Student: The target is a Fis family transcriptional regulator from Gammaproteobacteria.

Target sequence: MKKTDKKHEKAIITALTKVCDQAMETFEGFQWLTHQVDFNDISRSIKVTCVFETRAQVSHFIGSPTGGEKRKEMSRLIQSELKPLGIQLQDSFKQIKFDSEEACLEEHQGKWNHRLGNL

Starting nanobody sequence: EVQLVESGGGLVQPGGSLRLSCAASGFDLEYAVSSWVRQAPGKGLEWIGRIMMSGRTEYNPSLKSLVTISRDNSKNTLYLQMNSLRAEDTATYYCATLIVLTNAVVDEYWGQGTTVTVSS

The predicted pose of the binder on its target:
Amino acid sequence: MKKTDKKHEKAIITALTKVCDQAMETFEGFQWLTHQVDFNDISRSIKVTCVFETRAQVSHFIGSPTGGEKRKEMSRLIQSELKPLGIQLQDSFKQIKFDSEEACLEEHQGKWNHRLGNL
Amino acid sequence: EVQLVESGGGLVQPGGSLRLSCAASGFDLEYAVSSWVRQAPGKGLEWIGRIMMSGRTEYNPSLKSLVTISRDNSKNTLYLQMNSLRAEDTATYYCATLIVLTNAVVDEYWGQGTTVTVSS
């Protein structure tokens, strides 16, 4: 990893830590989040996965057809913390994902590296 | 190489206090979600609590008043403070970490554990 990539990664982690703190206070069931990024094209490649405790919480959070107002609020929070870094998501619907510990446990035996995969 | 090494276990009298340490190497605890878990003899695993990258903590409600989790990023060490120990707190205590905010493989790592015996 290049020296500039390490600086970008540290900045991303700082921004997403702020998101995590706010989400813990705002959204019932939120547990943590993680990111994956290709430093050759950060804005296009960055993917943020927001992890909740249960499948039901995720379904409620992203609800369709009512449209998830809470989903939109989380998306705006993530984008607002990434924007000062010069990161502007190209397709936030595809780049911000929602998942659960319950789903990972049942489908991947709790192994997040298998469930998340690579970019 | 990712390693987690617990220490600080031993024999303690009921009503006593104990602080366990978990020294991490091969990664920075700052970029991880870290947990304490225990296993009493003949029992299953019991989640004690965790500390987020931000430093926020969450605890098993039944243990919340008795335990405190903290982290020293400069020493890359996780701590579990336990107070008012009872015989039922006799267990092997493990630290476990999920390395999350990294452009690498998200995975869960466990230490080998340290044994706490609460006995008169």

Tutor: The structures and binding effects we discuss all come from prediction, not measurement.

Student: If we make T102Y+N103I in the binder's CDR3, do we lose affinity?

Tutor: Yes, predicted affinity falls. Neither the starting design nor this mutant can be placed reliably on the target, so contacts cannot tell us why. The starting design remains the parent, the best so far, on which we build.

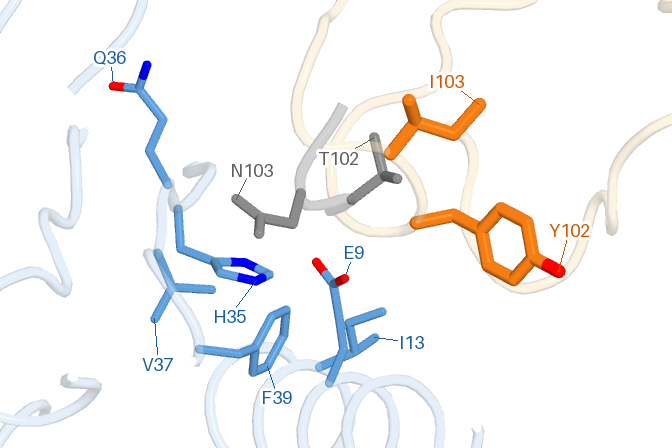
Binder substitutions T102Y+N103I are shown with target E9, H35 and V37, with old side chains in gray, new ones in orange and target residues in blue. Throughout, dashed lines are the polar contacts of just the one model drawn; the text goes by what most predictions agree on, which may be fewer bonds.

Student: Describe the change in predicted affinity resulting from Y31D+D107E.

Tutor: Predicted affinity falls. An aromatic ring in CDR1 becomes a short acid, and an acid in CDR3 lengthens. With the binding geometry still uncertain, neither substitution can be singled out.

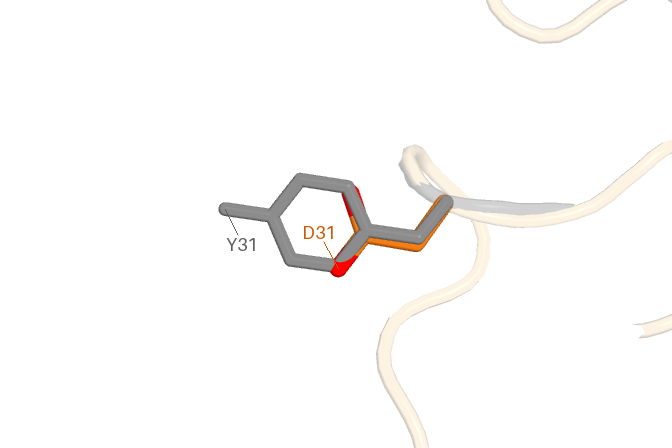
Binder substitution Y31D is shown with the old binder laid onto the new pose and no target residue near enough to draw.

Student: Is binding to the target worse or better with L98F+T102R?

Tutor: Worse, by prediction. CDR3 gains an aromatic ring and a positive charge, but there is still no dependable pose from which to read a cause.

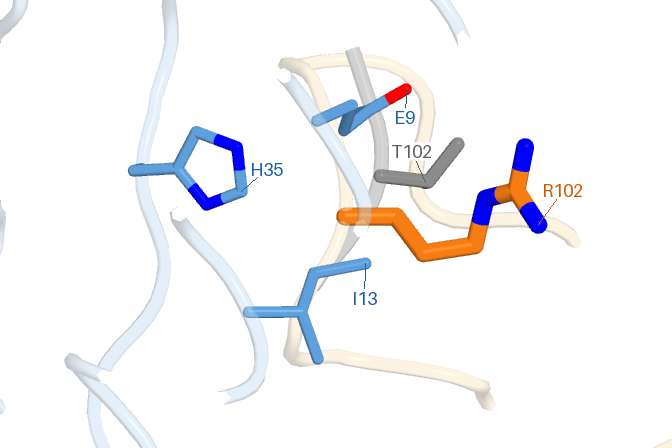
Binder substitution T102R is shown with target E9, I13 and H35.

Student: Would V33I+L101F disrupt binding to the target?

Tutor: No, it enhances predicted binding, and a credible pose appears. In CDR1, I33 rests against target W32, while F101 in CDR3 meets target I13, L33, T34 and H35. Both substitutions add nonpolar bulk, which plausibly suits this largely hydrophobic surface, though their effects cannot be separated. This mutant becomes the parent.

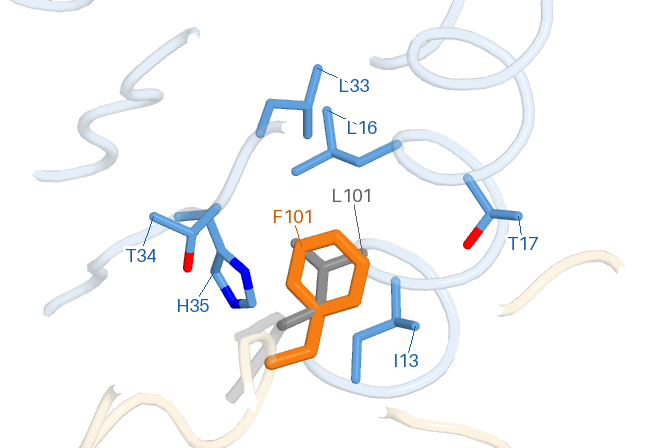
Binder substitution L101F is shown with target I13, L33, T34 and H35.

Student: Sort V106N into one of three bins: stronger binder, weaker binder, or no change.

Tutor: Weaker binder, as modelled. In the parent's CDR3, V106 nestles among target W32, T34, W112 and L116, and its backbone hydrogen-bonds to that of target N113. Asparagine only grazes N113 and L116, probably because a polar amide is poorly suited to this greasy patch. Binder R50 also loses its hydrogen bond to the backbone of target Q31.

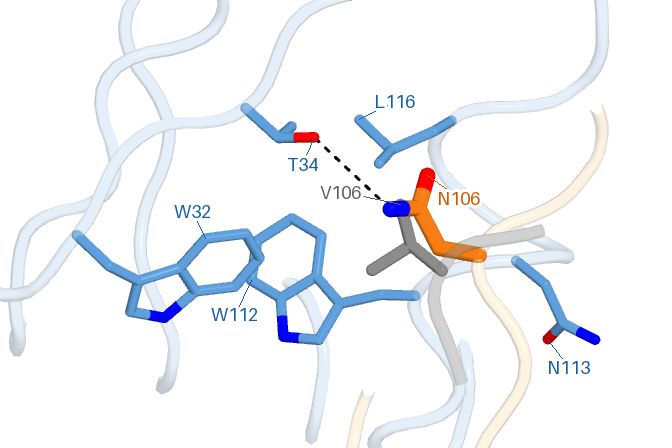
Binder substitution V106N is shown with target W32, T34, W112, N113 and L116.

Student: Does the M53V mutant enhance binding to the target?

Tutor: Yes, it enhances predicted binding. Methionine at this CDR2 position hardly reaches target T17, whereas valine settles against it. A short, branched side chain may fit beside the target helix more easily, with less flexibility to give up. M53V is carried forward.

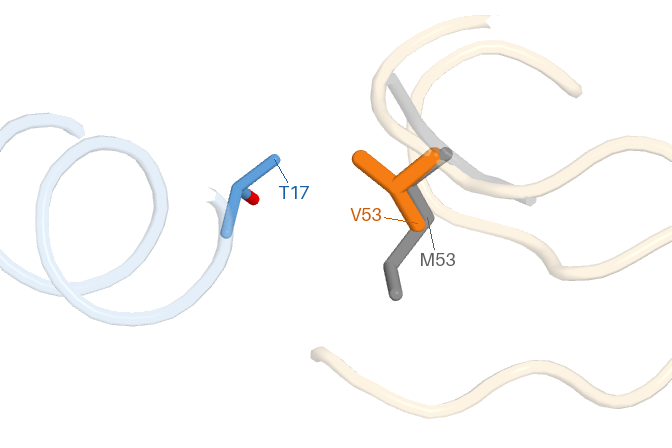
Binder substitution M53V is shown with target T17.

Student: If we make M52F+F101L, do we lose affinity?

Tutor: No, we are predicted to gain it. In CDR2, F52 keeps methionine's contact with target M24 and adds target Q31. Back as leucine, binder position 101 touches target L16 and T17 instead of I13, L16 and L33. Nearby, V53 now meets target C20, S54 trades a hydrogen bond to target D21 for contact with M24, and R50 bonds to the side chain of target Q31 instead of its backbone. The ring at 52 may help seat CDR2, but neither substitution is tested alone. Both enter the parent.

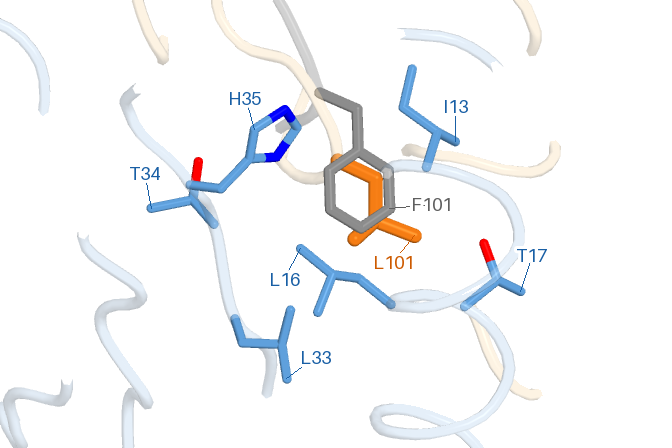
Binder substitution F101L is shown with target I13, L16, T17 and L33.

Student: Describe the change in predicted affinity resulting from N103V+V105H.

Tutor: Predicted affinity falls sharply, and the pose becomes unreliable. In the parent's CDR3, N103 lies against target H35 and V37, hydrogen-bonds to the V37 backbone, and uses its own backbone to bond to target E9. V105 leans on target N113. Valine at 103 cannot make a side-chain hydrogen bond, a likely cost, although the bulkier histidine at 105 may contribute.

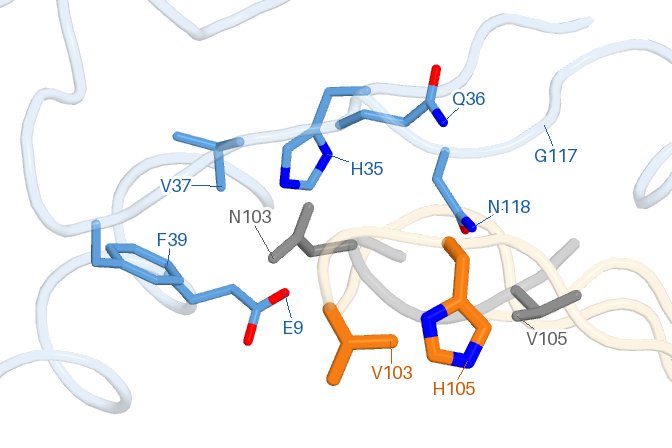
Binder substitutions N103V+V105H are shown with target E9, H35, V37, G117 and N118.

Student: Is binding worse or better with V53W+R56V?

Tutor: Much worse, in the prediction. The parent's CDR2 sets V53 against target C20 and R56 against target M24, while the mutant has no trustworthy placement. Tryptophan may be too large beside the helix, or valine too short to reach M24.

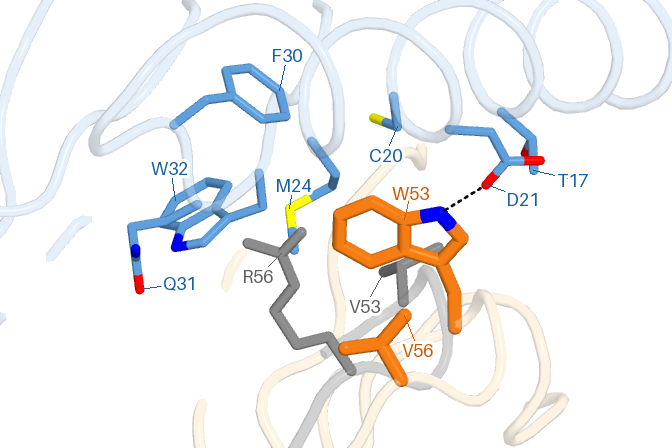
Binder substitutions V53W+R56V are shown with target T17, C20, D21 and M24.

Student: Would I33V+N103G disrupt binding?

Tutor: Yes, predicted binding is severely disrupted, and no clear pose remains. Valine trims the side chain that touches target W32. Glycine removes the amide that bonds to target V37 and makes the loop more flexible. Either substitution could account for the loss.

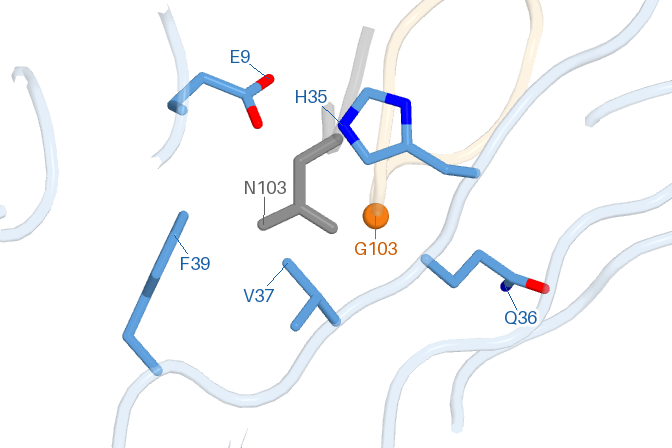
Binder substitution N103G, laid onto the parent's pose, is shown with target E9, H35 and V37.

Student: Where does V53Q+D107H belong: stronger binder, weaker binder, or no change?

Tutor: Weaker binder, by a wide predicted margin. The local contacts explain little: Q53 still meets target C20, and H107 in CDR3 brushes target N113 just as aspartate does. Elsewhere, L101 moves from target L16 to I13, S54 leaves target M24, and T102 loses its backbone hydrogen bond to target T34, so the cost may be indirect.

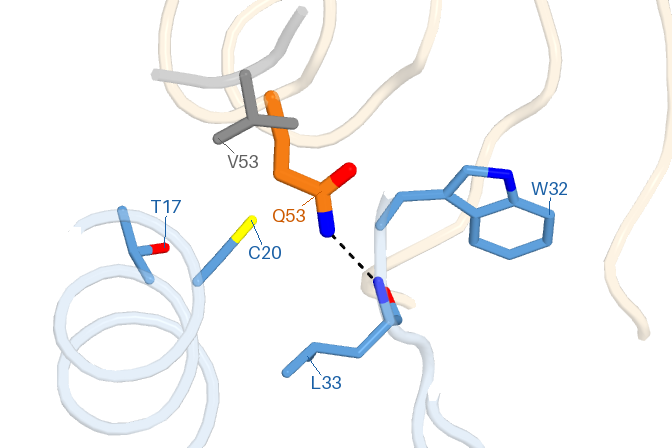
Binder substitution V53Q is shown with target T17, C20, W32 and L33.

Student: Does the F52Y+R56Y mutant enhance binding?

Tutor: No, it greatly reduces predicted binding. Both tyrosines keep contact with target M24, and Y52 adds a hydrogen bond to target Q31, while binder R50 loses its own bond to that residue. This exchange does not obviously explain so large a drop, but it shows that a new hydrogen bond need not be a net gain.

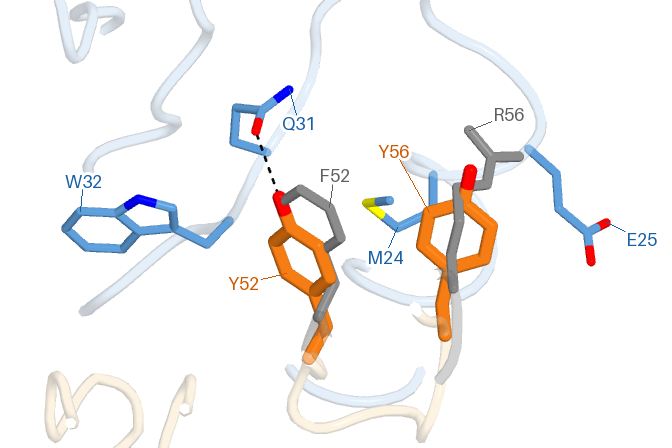
Binder substitutions F52Y+R56Y are shown with target M24, E25, Q31 and W32.

Student: If we make D107P, do we lose affinity?

Tutor: Yes, computed affinity falls. Aspartate only skims target N113, and proline makes no lasting contact. The wider changes are in CDR2: F52 moves from target M24 to W32, V53 leaves target C20, and R50 swaps its bond to target Q31 for a salt bridge with target E101. Proline's rigid backbone may alter how the whole binder sits.

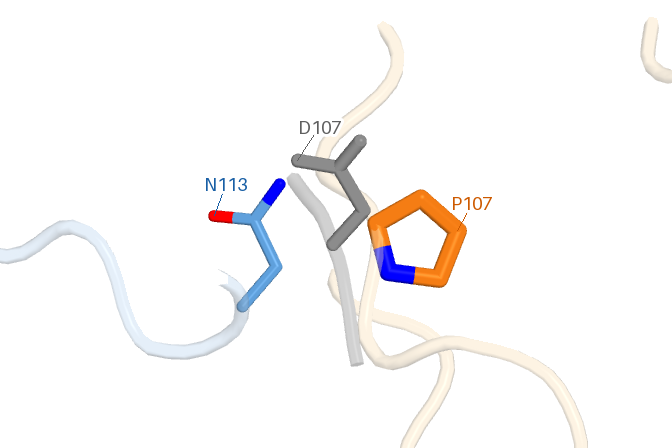
Binder substitution D107P is shown with target N113.

Student: Describe the change in predicted affinity resulting from L98I+V106K.

Tutor: Predicted affinity falls, and the pose shifts. L98 rests on target W32, a contact that isoleucine does not hold. K106 touches target T34, N113 and L116 but loses W112 and the backbone bond to N113. CDR2 also gives up contacts with target C20 and M24. A charge in the hydrophobic patch is a plausible cause, as is the altered branching at 98.

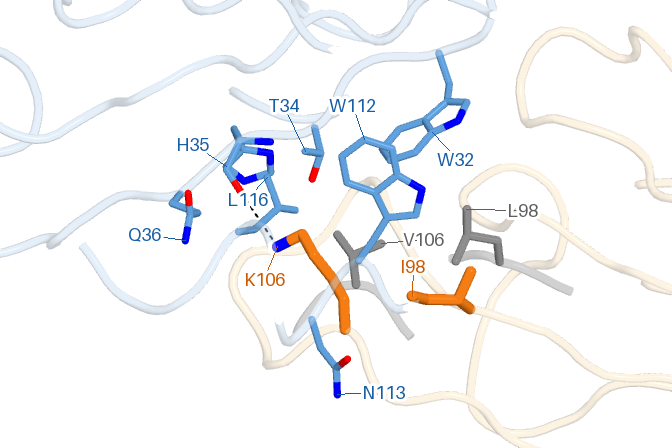
Binder substitutions L98I+V106K are shown with target W32, T34, W112, N113 and L116.

Student: Is binding worse or better with V106L?

Tutor: Far worse, as predicted. Leucine still contacts target T34, W112 and L116, but the backbone bond to N113 goes, along with T102's bond to target T34 and N103's contact with target H35. New links from R50 to target E101 and from D107 to target N113 do not compensate. Hydrophobicity alone seems insufficient here: valine's compact shape may let the CDR3 backbone line up with the target.

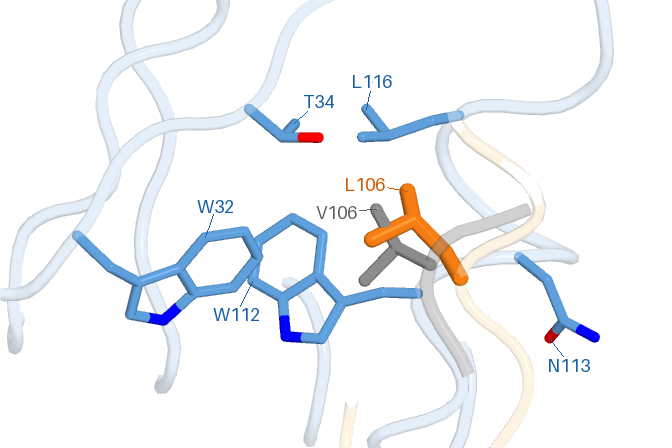
Binder substitution V106L is shown with target W32, T34, W112, N113 and L116.

Student: Would Y31T+L98F disrupt binding?

Tutor: Yes, modelled binding is badly disrupted. Binder Y31 lies against target I13, and threonine loses that contact. F98 keeps target W32 and adds W112, yet L101 leaves target L16, S54 leaves target M24, and V53 slides from target C20 to T17. The missing ring at 31 or the added bulk at 98 could be responsible.

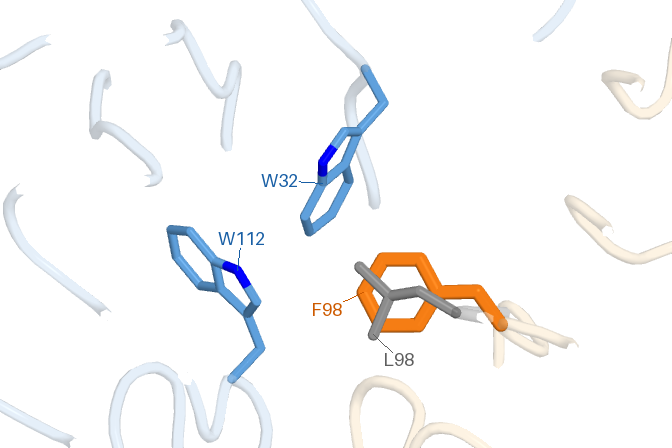
Binder substitution L98F is shown with target W32 and W112.

Student: Sort R56K+L101I into a bin: stronger binder, weaker binder, or no change.

Tutor: Stronger binder, by prediction. Lysine preserves arginine's contact with target M24. Isoleucine keeps target L16 and T17 and also reaches I13 and C20, suggesting that its branching better matches this helix face. S54 gains contact with target D21, and T102 gains a backbone bond to target H35, although N103 no longer packs against that histidine. The credit belongs to the pair, and both enter the parent.

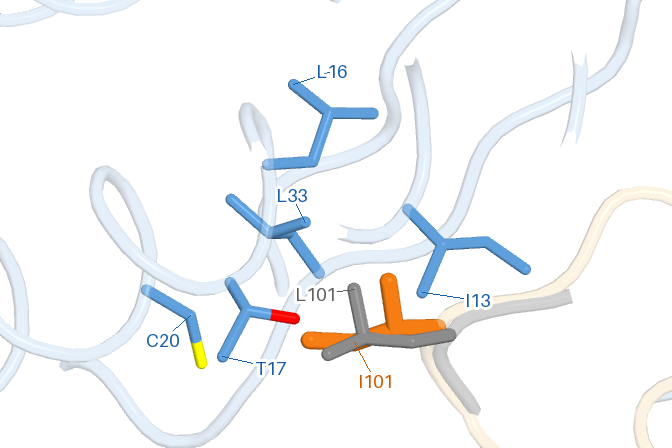
Binder substitution L101I is shown with target I13, L16, T17 and C20.

Student: Does the V53Y+N103I mutant enhance binding?

Tutor: No, predicted binding drops steeply, and the mutant cannot be placed with confidence. Tyrosine may crowd the spot where V53 meets target C20, and isoleucine cannot reproduce N103's side-chain hydrogen bond to the backbone of target V37. The parent stays.

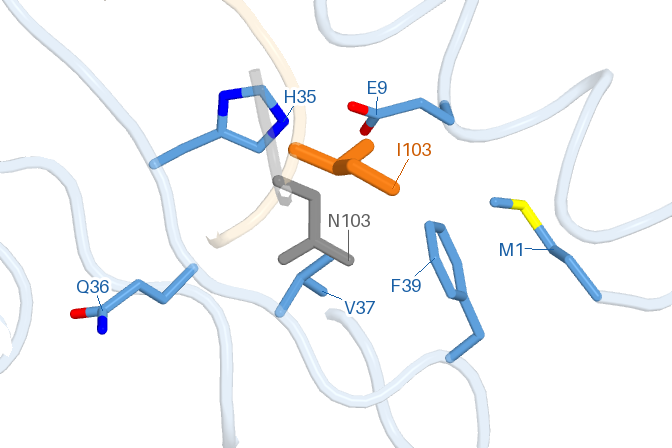
Binder substitution N103I, laid onto the parent's pose, is shown with target E9, H35 and V37.

Student: Which design ranks best overall?

Tutor: The one carrying V33I+M52F+M53V+R56K+L101I. It is predicted to bind far better than the starting design, and its interface is modelled with confidence.

Its sequence: EVQLVESGGGLVQPGGSLRLSCAASGFDLEYAISSWVRQAPGKGLEWIGRIFVSGKTEYNPSLKSLVTISRDNSKNTLYLQMNSLRAEDTATYYCATLIVITNAVVDEYWGQGTTVTVSS

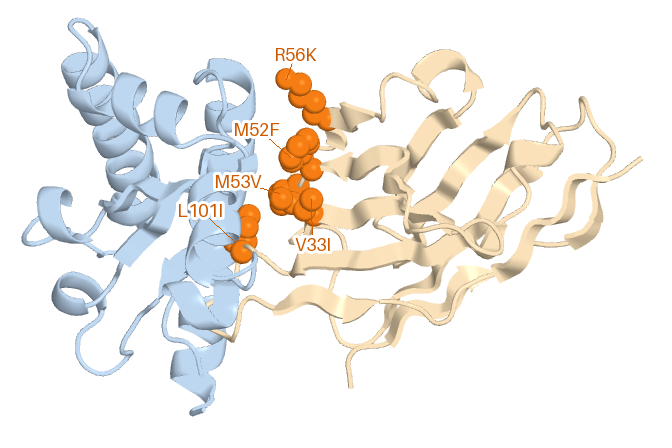
The whole complex is shown with the target in pale blue, the binder in pale orange and the side chains that differ from the start as orange spheres.

Student: What does this target want from a binder?

Tutor: The predictions favor closely fitted nonpolar side chains around a hydrogen-bonded CDR3. The backbone of binder residues 100, 102 and 103 bonds along target T34 and H35, with N103 also linking to target E9 and V37. Every mutant replacing that asparagine ranks lower, though each carries another substitution. Valine at 106 has firmer support: it covers the patch around target W32, W112 and L116, and both asparagine and leucine rank lower as single substitutions.

Along the target helix, the favored binder has Y31 against I13 and T17, a branched aliphatic I101 against the face running from I13 to C20, a small V53 at C20, and an aromatic F52 and long-chained K56 at M24. Binder I33, L98 and V100 supply aliphatic contact with target W32. Among these choices, only valine at 53 is tested alone.

The predictions argue against polarity or extra length at 106, large side chains at 53, and proline at 107. Less certainly, since the evidence comes from pairs, they disfavor removing the ring at 31, replacing L98 or N103, and placing tyrosines at 52 and 56.